# A nanobody against a Microvirga DUF533 protein

The starting design is a 116-residue nanobody that sits against a mostly helical surface of its target, a DUF533 domain-containing protein from Microvirga. All structures and binding outcomes here are computed predictions, and none has been measured.

Target sequence: MDPFVSALEELAEALTAGEDPEQALPDIAGEHDLPVQALRNRALRAFGPLETYKQRQAELKKERDQTARRRDPVFAGASFLAAVASLSPKLSVDERQAEIGRLAEEYDVDPAAHKEAIERLRKR

Starting nanobody: QLQLVESGGGLVQAGGSLRLSCTASGSTRNMGWFRQGPGKEREFVAVILSDGGYTYYVDSVKGRFTISRDNAKNTLYLQMNSLKSEDTAVYYCAATSIYRPYESYWGKGTRVTVSS

Co-folded model of the target and the binder:
Amino acid sequence: MDPFVSALEELAEALTAGEDPEQALPDIAGEHDLPVQALRNRALRAFGPLETYKQRQAELKKERDQTARRRDPVFAGASFLAAVASLSPKLSVDERQAEIGRLAEEYDVDPAAHKEAIERLRKR
Amino acid sequence: QLQLVESGGGLVQAGGSLRLSCTASGSTRNMGWFRQGPGKEREFVAVILSDGGYTYYVDSVKGRFTISRDNAKNTLYLQMNSLKSEDTAVYYCAATSIYRPYESYWGKGTRVTVSS
């Protein structure tokens, strides 16, 4: 497994929340025992310019809403379900529901359309 | 703009194995495999998220197919074991890019024929 996976996911969440990359990078690298510059290089490759990540994601969402034919709903739904399957089994019921809501927004899916699949993933 | 090229398709006997590959021209966020059998609509097969650890499969392939990726090579794999005639299809690679994660990009497909 790529040792940067968890750190990159935390960084994406921080950038989406509007945190300053120059503050978030050292904190997250330290938490994961990774060199800061190595994490920065991987993040640049994965996300592009970090300081504009939140704005670019918002612009992509706006474009998606205006040009829906570019999006494949089956692929988005499957990606959402993969993310739901990754949720920690240690989450409380309320925490799990909140995370599913956040993921549904991230992938632009209606969680009600996936209710049976979500329930199957919970019982695993 | 993002280009995906599949390879590894071919003719194989039932019970056999095949490994498909898909090389992307740039960095991707999510990648997946879809397939379209004769006279059927394209259907989802498997997806893997950018970190390489989170996957989801259609029920009919669970335990037989394994999706994986090598982010350093921008390459997606599908290991297909215990192949059945109903797995006969054109297999398509799909991806979202890092910068436009809601847009889907598709390869032209690679043909898999499973003879019984």

Numbering runs sequentially along each chain, without an antibody scheme. The interface centres on target F75, which is surrounded by binder N30, F34, V47, A94, T96 and S104. Binder F44, L49, Y54 and Y56 follow the same target helix from A78 to S86. At the edges, binder R29, R42 and E103 form salt bridges with target E106, D72 and R70, respectively. Each design is compared with the baseline, meaning the best design so far.

## T55Q

The model says T55Q weakens the interface. The threonine grazes target A82 and A85, while glutamine finds no lasting partner. Binder N30 also loses its packing on target F75, and binder L49 comes away from target S79 and A83, suggesting that the threonine helps seat the surrounding surface. The edit is dropped.

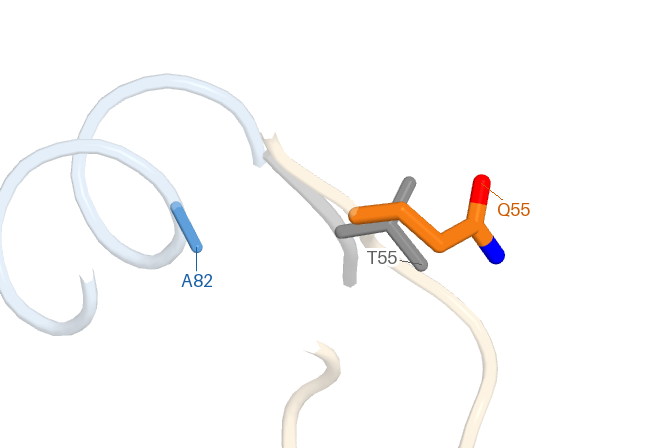
T55Q beside target A82, with the old side chain gray, the new one orange and target residues blue. These views use one predicted model apiece and draw its polar contacts as dashes; a bond that most other predictions lack is treated as absent in the text.

## Y102D

Y102D probably makes no difference to predicted binding. The tyrosine only brushes target R70, R71 and E106, and aspartate brushes R71 alone, so there seems to be little to lose in this pose. The baseline keeps Y102.

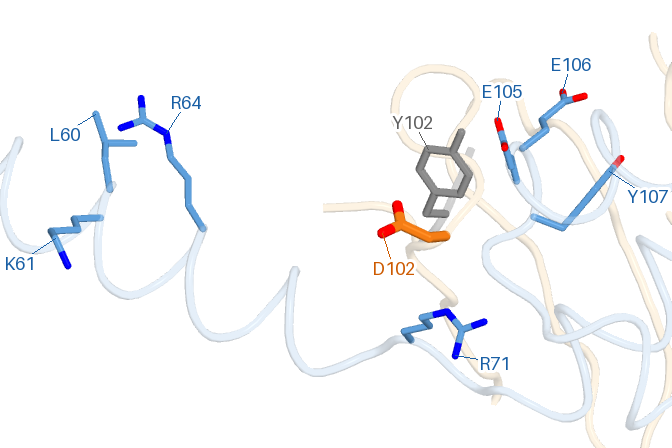
Y102D with target R71, E105, E106 and Y107 among the residues shown.

## S104T

Swap in S104T and the nanobody is predicted to bind more strongly. Threonine keeps the hydrogen bond to the backbone of target D72 and the packing on target F75. It adds packing on D72, although a backbone hydrogen bond with target R70 drops out. Its extra methyl group plausibly improves the fit while preserving the hydroxyl. S104T joins the baseline.

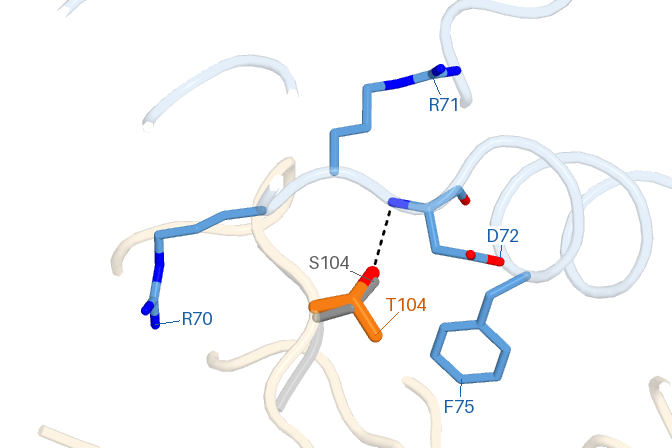
S104T with target R70, R71, D72 and F75.

## G32F

Per the model, G32F probably impairs recognition of the target severely. The glycine lies just within reach of target F75, and with phenylalanine there is no reliable bound pose. The likely reason is that the new ring claims space the target's ring needs. Glycine stays.

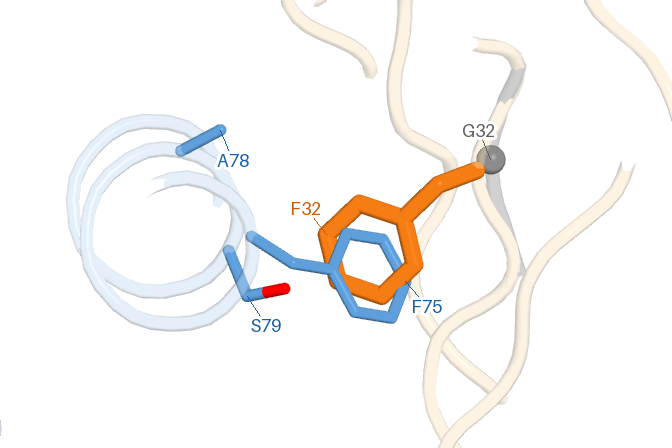
G32F laid onto the baseline pose, with target F75, A78 and S79.

## M31V

The modelled interface weakens with M31V. Either side chain makes only glancing contact with target F75, but neighbouring binder N30 loses its hydrogen bond to target S79. Valine, which branches close to the backbone, may alter how this loop sits. The baseline is unchanged.

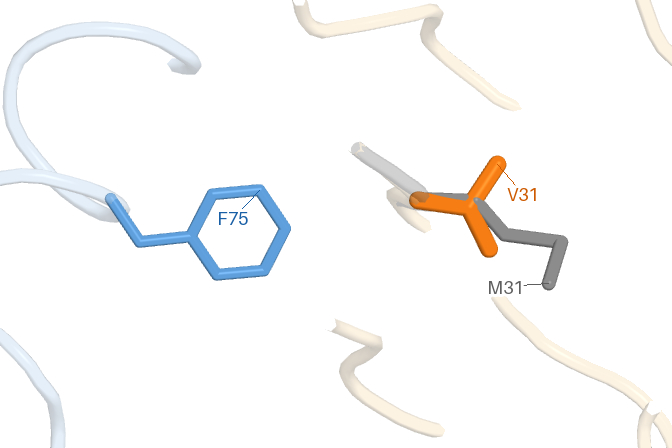
M31V near target F75, with the old binder laid onto the new pose.

## E103P/T104D

E103P/T104D probably impairs binding, as computed. Proline packs against target R70, which the baseline's glutamate only skims. Aspartate keeps threonine's contact with target F75 and its bond to the D72 backbone, but packs on target R71 in place of D72.

Elsewhere, binder F44 and I98 gain contacts with target V74 and E9, while binder N30 loses its bond to target S79 and binder Y56 leaves target L121. A stiffened loop or an acid beside target D72 could be responsible, but the edits are not separated. Neither is kept.

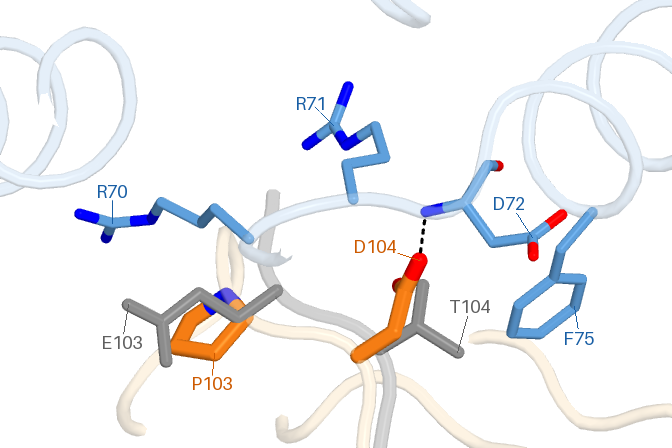
E103P/T104D with target R70, R71, D72 and F75, the old binder laid onto the new pose.

## Y54R

With Y54R swapped in, the nanobody ends up a stronger predicted binder. Both side chains rest on target S86, so the contacts do not explain the gain. Y54R is carried forward alongside S104T.

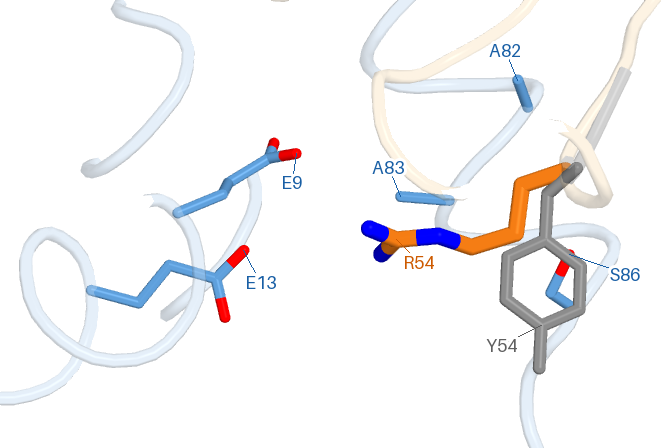
Y54R with target E9, E13, A82, A83 and S86, the old binder laid onto the new pose.

## A94Y

According to the model, A94Y probably does great harm to recognition. Alanine packs directly against target F75, and the tyrosine variant yields no dependable pose. As at binder position 32, a large ring probably fills the hollow that receives F75. Alanine is retained.

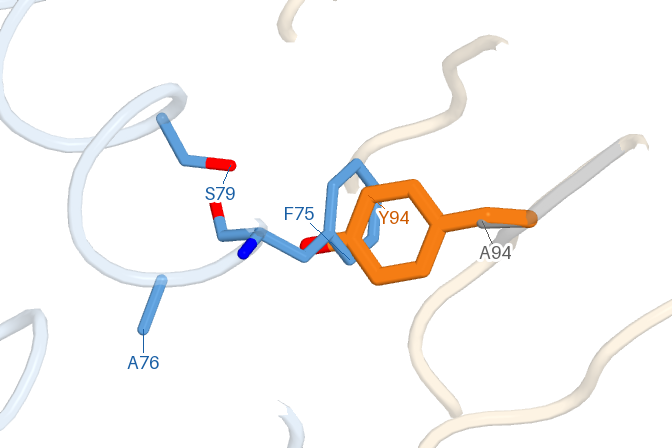
A94Y laid onto the baseline pose, with target F75, A76 and S79.

## L49N/D51S

The model says L49N/D51S greatly weakens the interface. Leucine's packing across target S79, A82 and A83 disappears, while binder position 51 has no stable contact before or after. Binder R54 picks up target A82 and A83, and binder Y102 reaches target R71. Binder N30 loses its bond to target S79, and binder K62 moves away from the like charge of target R120. Losing leucine's nonpolar cover is a plausible cause, though this pair cannot establish it. Both edits are dropped.

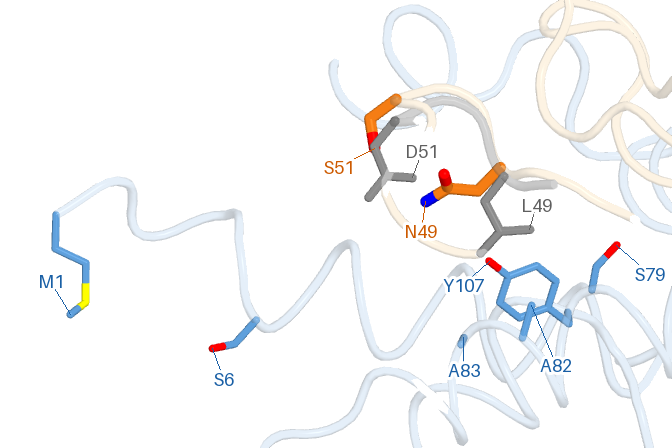
L49N/D51S with target residues including S79, A82 and A83.

## Y99K/Y105D

Y99K/Y105D probably improves binding in the model. Lysine gives up the tyrosine's contact with target A46 and makes no lasting replacement. Binder position 105, previously without a steady partner, now forms a salt bridge with target R70. That pairing may outweigh the loss of binder D59's salt bridge with target R120 and binder T104's bond to the target D72 backbone. Binder K62 also stops sitting near the like-charged R120. Neither edit can take sole credit, and both enter the baseline.

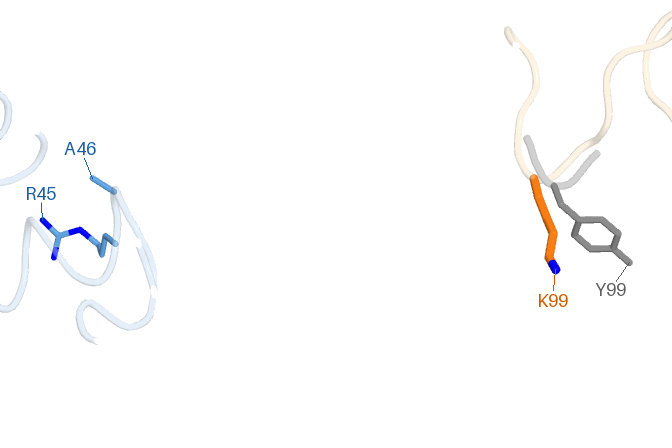
Y99K with target R45 and A46.

## L49N

Swap in L49N alone and the nanobody is expected to bind more weakly. Asparagine again fails to replace leucine's packing on target S79, A82 and A83. Binder R54 gains target A82, but binder N30 loses its bond to target S79 and binder Y102 loses its packing on target Y107. A polar amide appears poorly suited to this alanine-rich patch. The penalty is smaller than with L49N/D51S, but the baselines differ, so D51S need not account for the gap. Leucine stays.

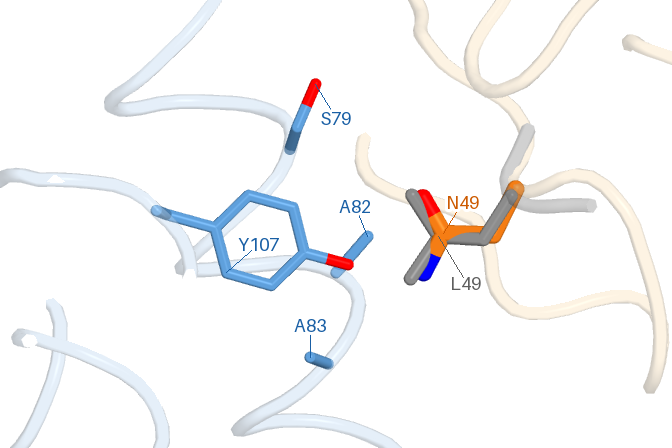
L49N with target S79, A82, A83 and Y107.

## R54V

Per the model, R54V probably impairs recognition. Valine keeps the contact with target S86 and adds A82, while binder N30 loses its packing on target S79. Local packing does not explain why arginine outperforms both valine and tyrosine. Its charge may help, although no salt bridge appears. The baseline keeps R54.

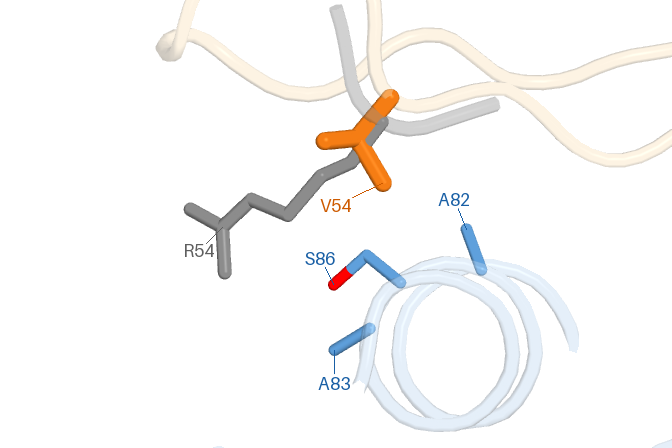
R54V with target A82, A83 and S86.

## Y56M

The model says Y56M leaves the interface about as strong as before. Methionine retains tyrosine's packing on target L81, A82 and L121 but not A78, and binder Y102 gains a hydrogen bond to the backbone of target E105. A long nonpolar chain seems able to stand in for the ring. With no clear gain, the baseline keeps Y56.

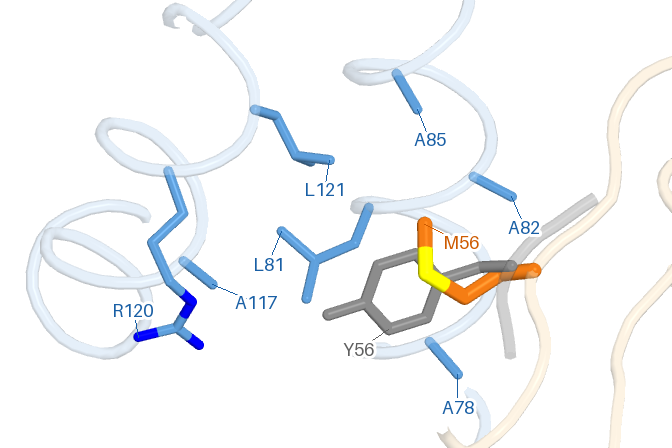
Y56M with target residues including A78, L81, A82 and L121.

## Y56V/Y102M

Y56V/Y102M probably lowers predicted binding. Valine holds target L81 and A82 but falls short of A78 and L121. Methionine preserves the packing that binder Y102 now makes on target Y107 and D108, but lacks its hydrogen bond to the target E106 backbone. Either loss could matter, and neither edit is adopted.

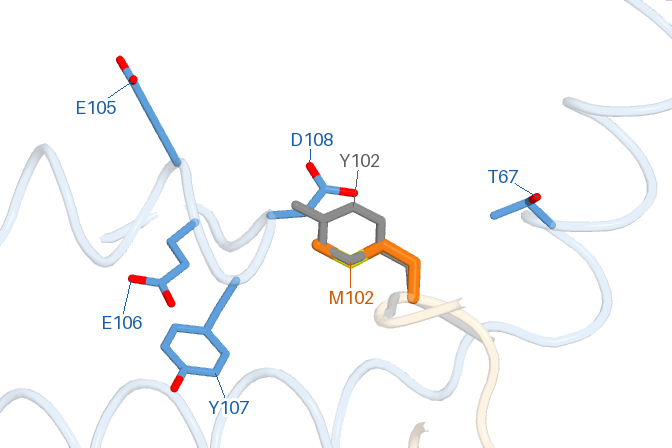
Y102M with target T67, E105, E106, Y107 and D108.

## S50W/D105Y

Put in S50W/D105Y and the result is a weaker binder in the model. Neither residue at binder position 50 engages the target steadily, and restoring tyrosine at 105 removes the salt bridge with target R70. The pose shifts: binder T104 regains its bond to the target D72 backbone, while binder N30 loses its hold on target F75 and S79. This fits a useful role for binder D105, though the bulky tryptophan may contribute. The baseline stands.

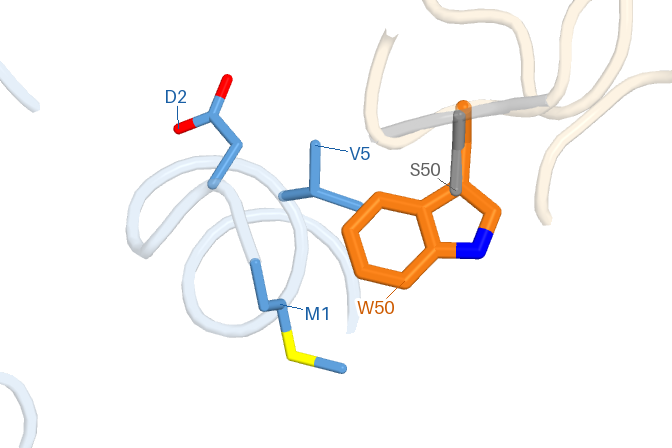
S50W with target M1, D2 and V5, the old binder laid onto the new pose.

## T104H

By the model's account, T104H probably impairs recognition sharply. Histidine still packs on target D72 and F75, and adds packing on R71 and a bond to the D72 backbone. However, the baseline's backbone hydrogen bond with target R70 is lost, as is binder N30's packing on target S79. The ring may be too large to let the loop settle, despite its added contacts. Threonine stays.

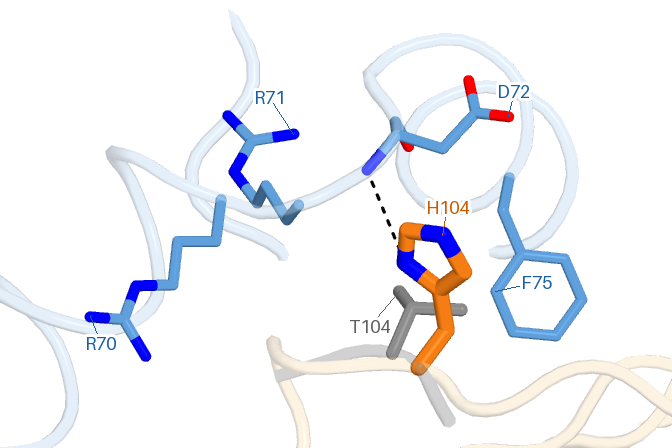
T104H with target R70, R71, D72 and F75.

## Y54R/Y99K/S104T/Y105D

The best design overall carries Y54R/Y99K/S104T/Y105D. It is predicted to bind far better than the starting design, and its interface is modelled with confidence.

Final nanobody: QLQLVESGGGLVQAGGSLRLSCTASGSTRNMGWFRQGPGKEREFVAVILSDGGRTYYVDSVKGRFTISRDNAKNTLYLQMNSLKSEDTAVYYCAATSIKRPYETDWGKGTRVTVSS

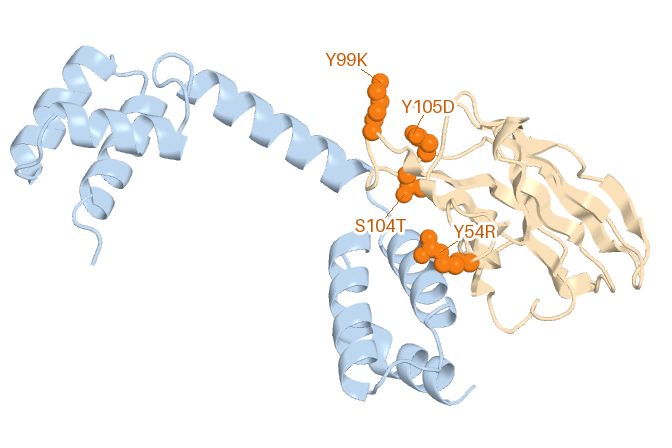
The final complex, with the target pale blue, the binder pale orange and the side chains of Y54R/Y99K/S104T/Y105D as orange spheres.

## What this target wants from a binder

The predictions favor an open pocket for target F75, lined by binder N30, F34, V47, A94, T96 and T104. Binder positions 32 and 94 do best left small, and threonine at 104 outperforms serine and histidine. Along the target helix, the preferred binder residues are nonpolar leucine at 49, arginine at 54, and a side chain at 56 long enough to reach target L121, such as tyrosine or methionine.

Around the edge, the favored design pairs opposite charges: binder R29 with target E106, binder R42 with target D72, and binder E103 and D105 with target R70. The value of D105 is inferred only from paired edits.

The predictions argue against rings at binder positions 32, 94 and 104, a polar replacement for L49, and the seemingly mild M31V and T55Q. Many of the less favored designs loosen binder N30 from target F75 or S79, even when edited elsewhere, so that loss is a useful warning sign, whatever new contacts come with it.